# Fitting a nanobody to an ACT domain protein

How does a binder grip a surface where greasy side chains, exposed backbone and charges of both signs lie side by side? That is the problem this site on an ACT domain-containing protein from Caldivirga poses for a 113-residue nanobody.

Target sequence: MCRVVGEVGNVFGQVYRSMLASPSGLFVFLIALPNRSGTLARLTSRLAELNLNLITTYAYSVSEDLAMALLVYEAKDGLFEKAIEELRKGGAMVREAYEIKITRVLS

Starting nanobody: DVQLVESGGGLVQPGGSLRLSCAASESSISDLQVAWYRQGPGEQRELVAVIFLLDITYYADSVKGRFTISRDNAKNMVYLLMSNLRPEDTAVYYCNRDTNSPWGQGTQVTVSS

Co-folded model of the target and the binder:
Amino acid sequence: MCRVVGEVGNVFGQVYRSMLASPSGLFVFLIALPNRSGTLARLTSRLAELNLNLITTYAYSVSEDLAMALLVYEAKDGLFEKAIEELRKGGAMVREAYEIKITRVLS
Amino acid sequence: DVQLVESGGGLVQPGGSLRLSCAASESSISDLQVAWYRQGPGEQRELVAVIFLLDITYYADSVKGRFTISRDNAKNMVYLLMSNLRPEDTAVYYCNRDTNSPWGQGTQVTVSS
């Protein structure tokens, strides 16, 4: 049996593994933020105050001024829009945001 | 949701300058990060400049050194000062807090001799 798993770029692999780990679904945020110490930590702290569980994160610098981050959280009903607003209040631009439902099918 | 309105576009010759304005209503601009985007004919909307909280800025490589984004909290405005304009800067310009927010009508900038 051949299994092809793309690990190039890392983003697909992180989301896929997160889907396997969170049967209740996922919040996935692609954000732009200042490329400065402590910015990402402040953002994740704000979402922790909503009792959202961080599954994984991947961040990279675009330039010396701009960074991008992928944040993956366990979904919690009713908190999707609130999480977006907290990221904005923490200084992020939310470029993409997804609320993903996971329905397992027989394999 | 926050409403941002663009203005200040127009027709300008190559090498000229324009200042675009992004006006907030119902919210204080000091609590927002604001970005300027542009969309040329037949193109996708692209990020041009960002002003984050604490006035940290970012510029796309194509405009760095020619465009300046700034904030005036007293007037509740964000500005994009465009200098040394080129024909390829011709586009509809939009300001928005992020791509997950509703877009305004934009303001047309045309650089033509």

All structures and effects on binding here are computed predictions, not measurements. Numbering is sequential along each chain, not by antibody convention.

Initially, the binder's A35, V50 and F52 gather around target M93, while its R97 and D98 form salt bridges with target E85 and R88, respectively. Each round mutates the parent, the best design so far.

## Round 1: V50W+N100S

Q: Is V50W+N100S a gain, a loss or neutral for predicted binding?

A: A loss. In the parent, V50 in CDR2 rests against target M93, and N100 in CDR3 only grazes the target. The variant cannot be placed reliably, so crowding by tryptophan is only a guess.

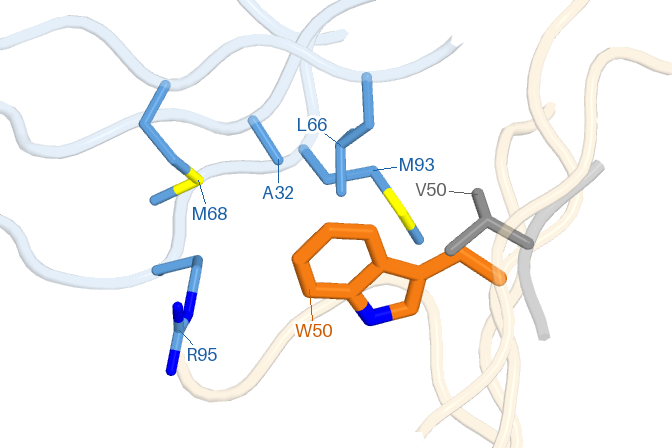
V50W near target A32, L66 and M93, with the old side chain gray, the new one orange and target residues blue. In every panel, a dashed line is a polar contact in that particular model; some don't hold up in repeat predictions, and the text doesn't count them.

## Round 2: F52Y+R97Q

Q: Is the binder predicted to be worse than its parent after F52Y+R97Q?

A: Yes, worse. The parent's F52 covers a hydrophobic target patch of A32, L33, P34, L66 and M93. Adding a hydroxyl there could hurt, as could removing the charge facing target E85, but no dependable structure settles it.

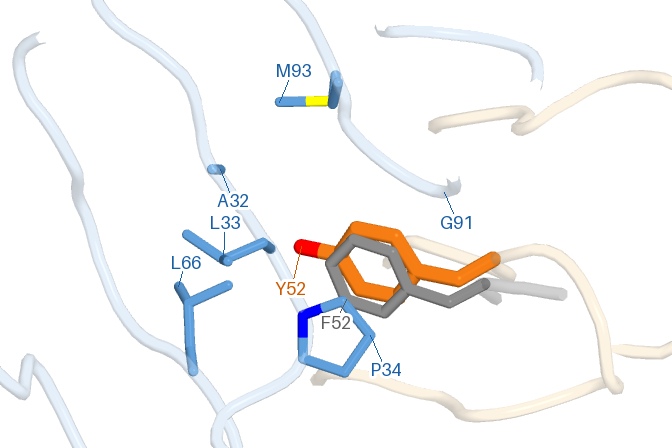
F52Y beside target A32, L33, P34, L66 and M93.

## Round 3: T99E

Q: Does T99E enhance, reduce or preserve predicted affinity?

A: It enhances it greatly. In CDR3, threonine's hydrogen bond to the backbone of target R95 gives way to packing and a salt bridge with that arginine. Glutamate's charge and reach probably suit it, and binder N100 also gains hydrogen bonds to target R88, V94 and R95. T99E is carried forward.

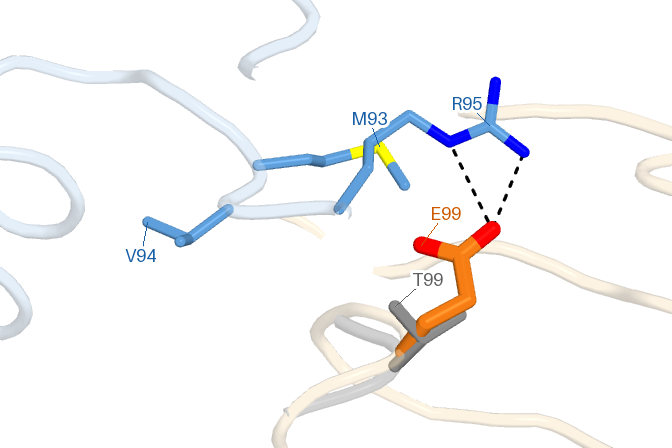
T99E with target M93, V94 and R95.

## Round 4: R97G+S101R

Q: Gain, loss or neutral: what is computed for R97G+S101R?

A: Neutral, so the parent stays. Glycine gives up CDR3's salt bridge to target E85, while R101 replaces serine's hydrogen bond to target R88 with packing. One positive charge near R88 is exchanged for another, so the effects may offset.

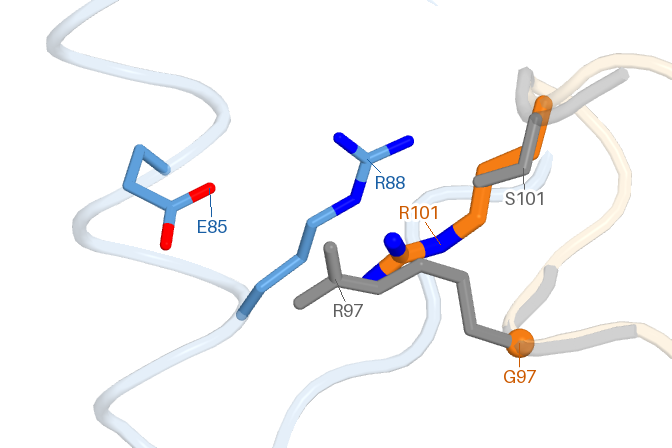
R97G+S101R with target E85 and R88.

## Round 5: V50M+F52W

Q: Is modelled binding worse after V50M+F52W?

A: Yes, far worse. Both CDR2 positions keep their partners, and W52 adds a hydrogen bond to the backbone of target G91. However, binder Q33 and L53 lose packing against target A92 and G91, respectively, suggesting that the extra bulk displaces neighbours.

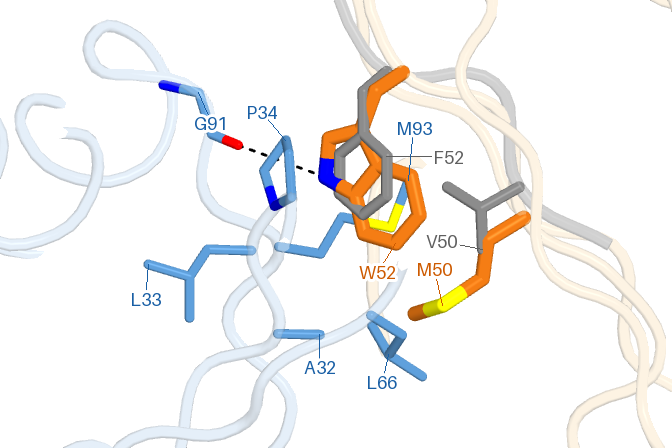
V50M+F52W among target P34, L66, G91 and M93.

## Round 6: F52L+I56T+N100L

Q: Is F52L+I56T+N100L predicted to be affinity-enhancing, reducing or neutral?

A: Affinity-reducing. L52 loses the ring's contacts with target A32 and M93, and T56 leaves target P34 and R36 for D65. L100 trades hydrogen bonds for packing, while binder D98 loses its hydrogen bond to target V94. Thinner CDR2 packing is a plausible cause, though no mutation is isolated.

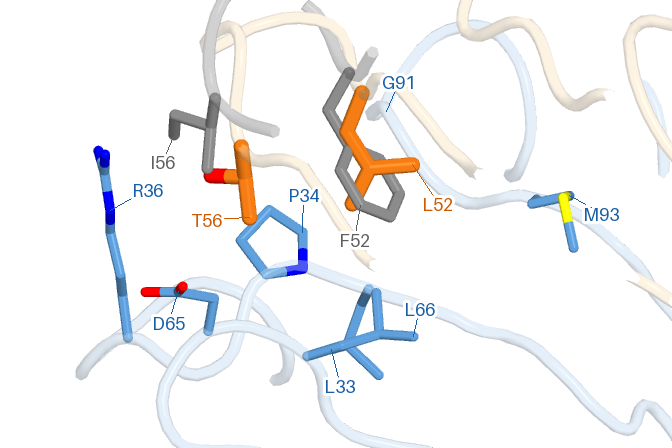
F52L+I56T with target P34, R36, D65 and M93.

## Round 7: T57Y+E99Y

Q: Does T57Y+E99Y count as a predicted gain, loss or neither?

A: A large loss. Binder position 57 merely brushes target D65 either way. Y99 still lies against target R95 and adds a backbone hydrogen bond to V94, but cannot form the salt bridge, which probably matters. The bridge from binder R97 to target E85 also disappears.

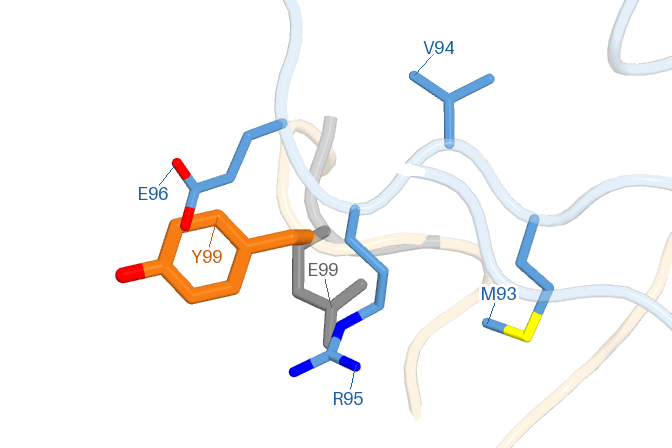
E99Y beside target V94, R95 and E96.

## Round 8: A35F+F52Y+D98M

Q: Should we expect worse binding than the parent's after A35F+F52Y+D98M?

A: Yes, much worse. All three original residues touch target M93, and D98 also pairs with target R88. Crowding or the missing charge could be responsible, but the variant's placement is too uncertain to say.

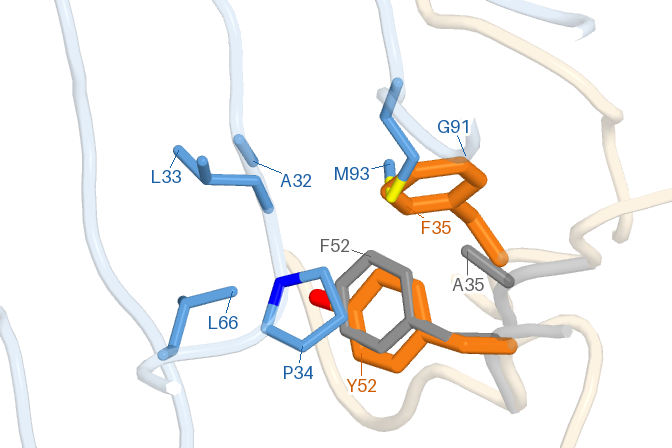
A35F+F52Y overlaid on the parent's pose, near target P34, L66 and M93.

## Round 9: Y58H+N100D

Q: Does Y58H+N100D raise, lower or maintain computed affinity?

A: It lowers it sharply. In CDR2, H58 keeps target L66, loses D65 and hydrogen-bonds to S63. D100 contacts target V94 but lacks asparagine's hydrogen bonds to R88 and R95. A carboxylate may be unwelcome near target E96, although the smaller ring could also contribute.

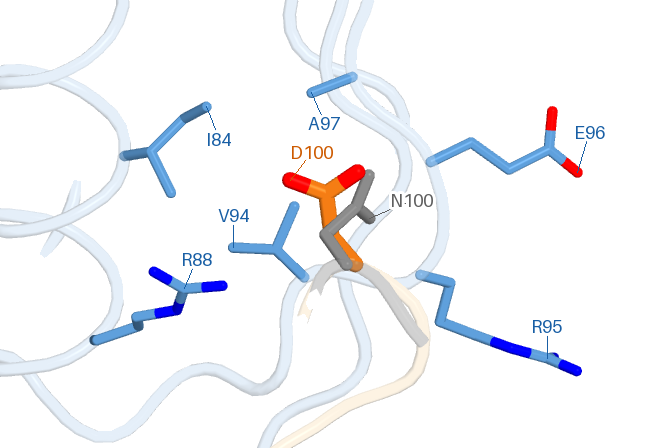
N100D among target I84, R88, V94 and E96.

## Round 10: L54E+N100L

Q: For predicted binding, is L54E+N100L a gain, a loss or neutral?

A: A gain. L100 exchanges asparagine's hydrogen bonds for packing against target I84, V94 and E96, a partly greasy surface that plausibly suits leucine. Position 54 in CDR2 has no lasting target contact before or after. Still, N100L also appeared in round 6's loss and cannot take sole credit. Both mutations are kept.

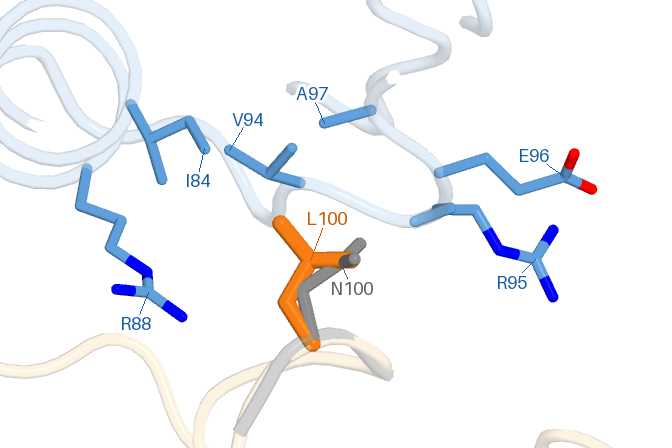
N100L with target I84, V94 and E96.

## Round 11: D98L

Q: Is the binder modelled as worse after D98L?

A: Yes, far worse, and no reliable bound arrangement emerges. The parent's aspartate pairs with target R88 and hydrogen-bonds to the backbone of target V94. Leucine's similarly branched side chain can do neither, suggesting that these polar links anchor CDR3.

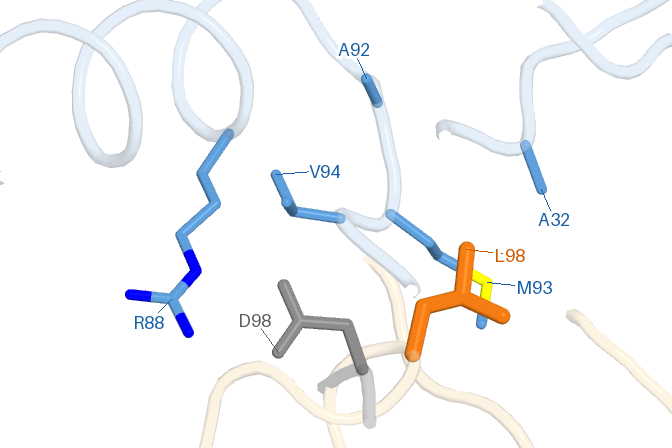
D98L overlaid on the parent's pose, beside target R88, M93 and V94.

## Round 12: T57K

Q: Is T57K expected to be affinity-enhancing, reducing or neutral?

A: Affinity-neutral, and it is not kept. Like threonine, lysine at this CDR2 position only skims target D65, and the opposite charges form no salt bridge.

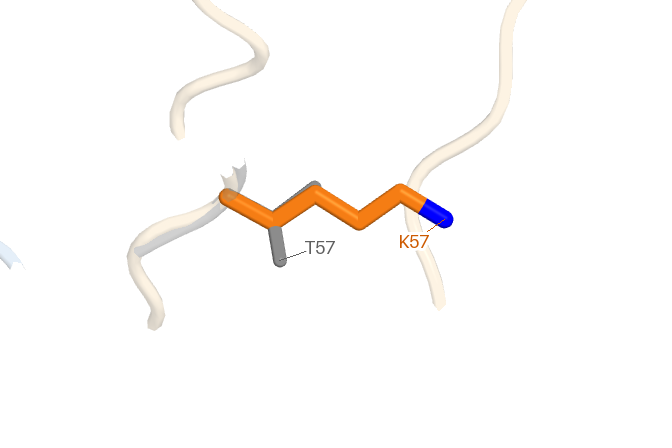
T57K, with no target residue close enough to draw.

## Round 13: Q33Y+R97E+E99D

Q: Which prediction fits Q33Y+R97E+E99D: gain, loss or neutral?

A: A large loss. Y33 in CDR1 loses glutamine's hydrogen bond to the backbone of target R88. E97 loses the bridge to target E85, while the shorter D99 retains the one to target R95. Ring bulk or charge reversal may be costly, but their effects cannot be separated.

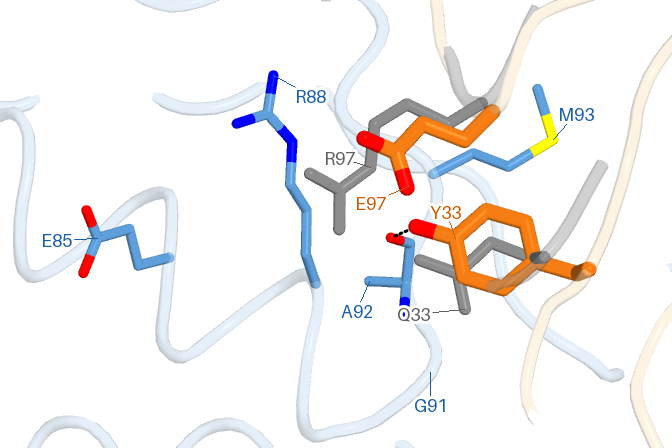
Q33Y+R97E with target E85, R88, A92 and M93.

## Round 14: S101A

Q: Is predicted binding worse than the parent's after S101A?

A: No, about the same, and the parent stays. Serine's hydrogen bond to target R88 disappears, while binder E99 gains a backbone hydrogen bond with target V94. The hydroxyl seems dispensable.

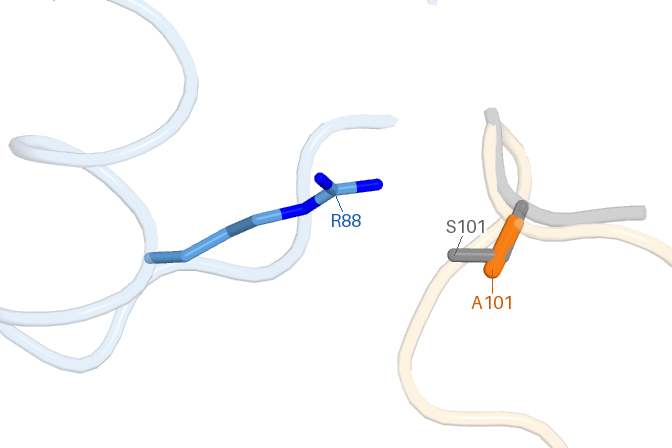
S101A beside target R88.

## Round 15: S28P+Q33V+S101A

Q: Does S28P+Q33V+S101A enhance, reduce or preserve modelled affinity?

A: It enhances it. V33 keeps packing against target G91 and M93 but sheds glutamine's hydrogen bonds, and binder F52 loses touch with M93. Position 28 makes no persistent target contact, so the contacts do not explain the gain. Since S101A alone was neutral, the CDR1 mutations probably contribute, perhaps by stiffening the loop. All three are carried forward.

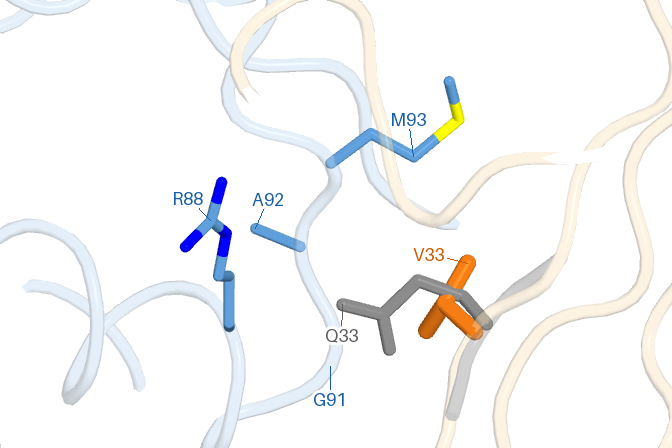
Q33V near target R88, G91, A92 and M93.

## Round 16: E99P+L100A+A101S

Q: Is E99P+L100A+A101S a computed gain, loss or neither?

A: A large loss. Proline removes the salt bridge to target R95, and alanine gives up leucine's packing along target I84, V94, R95 and E96. S101 restores a hydrogen bond to target R88, apparently too little to compensate.

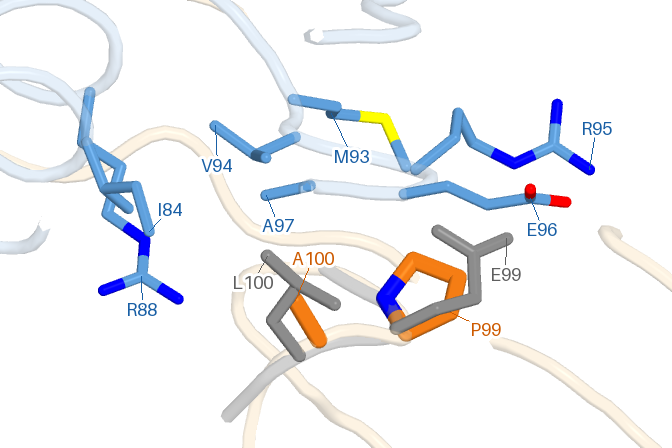
E99P+L100A with target I84, V94, R95 and E96.

## What this target wants

The best design is round 15's, carrying S28P+Q33V+L54E+T99E+N100L+S101A. It has a confidently modelled interface and is predicted to bind far better than the start.

Final sequence: DVQLVESGGGLVQPGGSLRLSCAASESPISDLVVAWYRQGPGEQRELVAVIFLEDITYYADSVKGRFTISRDNAKNMVYLLMSNLRPEDTAVYYCNRDELAPWGQGTQVTVSS

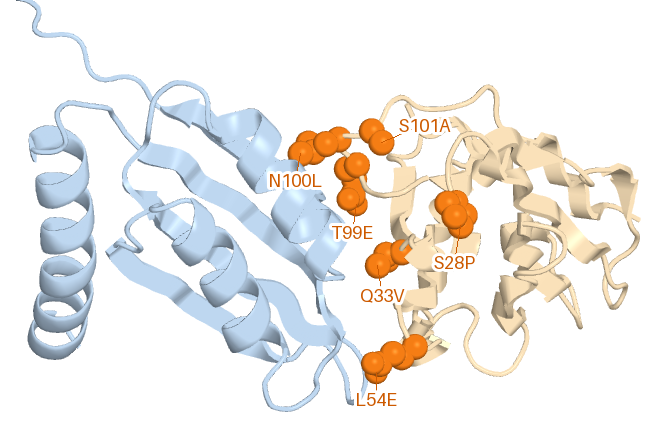
The final complex, with the target pale blue, the binder pale orange and side chains that differ from the start as orange spheres.

The predictions favor a CDR3 with two acids followed by a hydrophobic residue: D98 for target R88 and the V94 backbone, E99 for target R95, and L100 for the surface around target I84 and V94. Single mutations support both acids, while leucine's support comes from combinations.

They also favor keeping compact binder residues V33, A35 and V50 around target M93, with F52, I56 and Y58 covering the target's P34 and L66 region. Binder position 101 tolerates alanine, and 57 tolerates lysine.

The changes to avoid, by these predictions, are removing either acid, adding bulk around target M93 and replacing binder F52, though the last two were only tried in combinations. An added hydrogen bond is no guarantee of better predicted binding.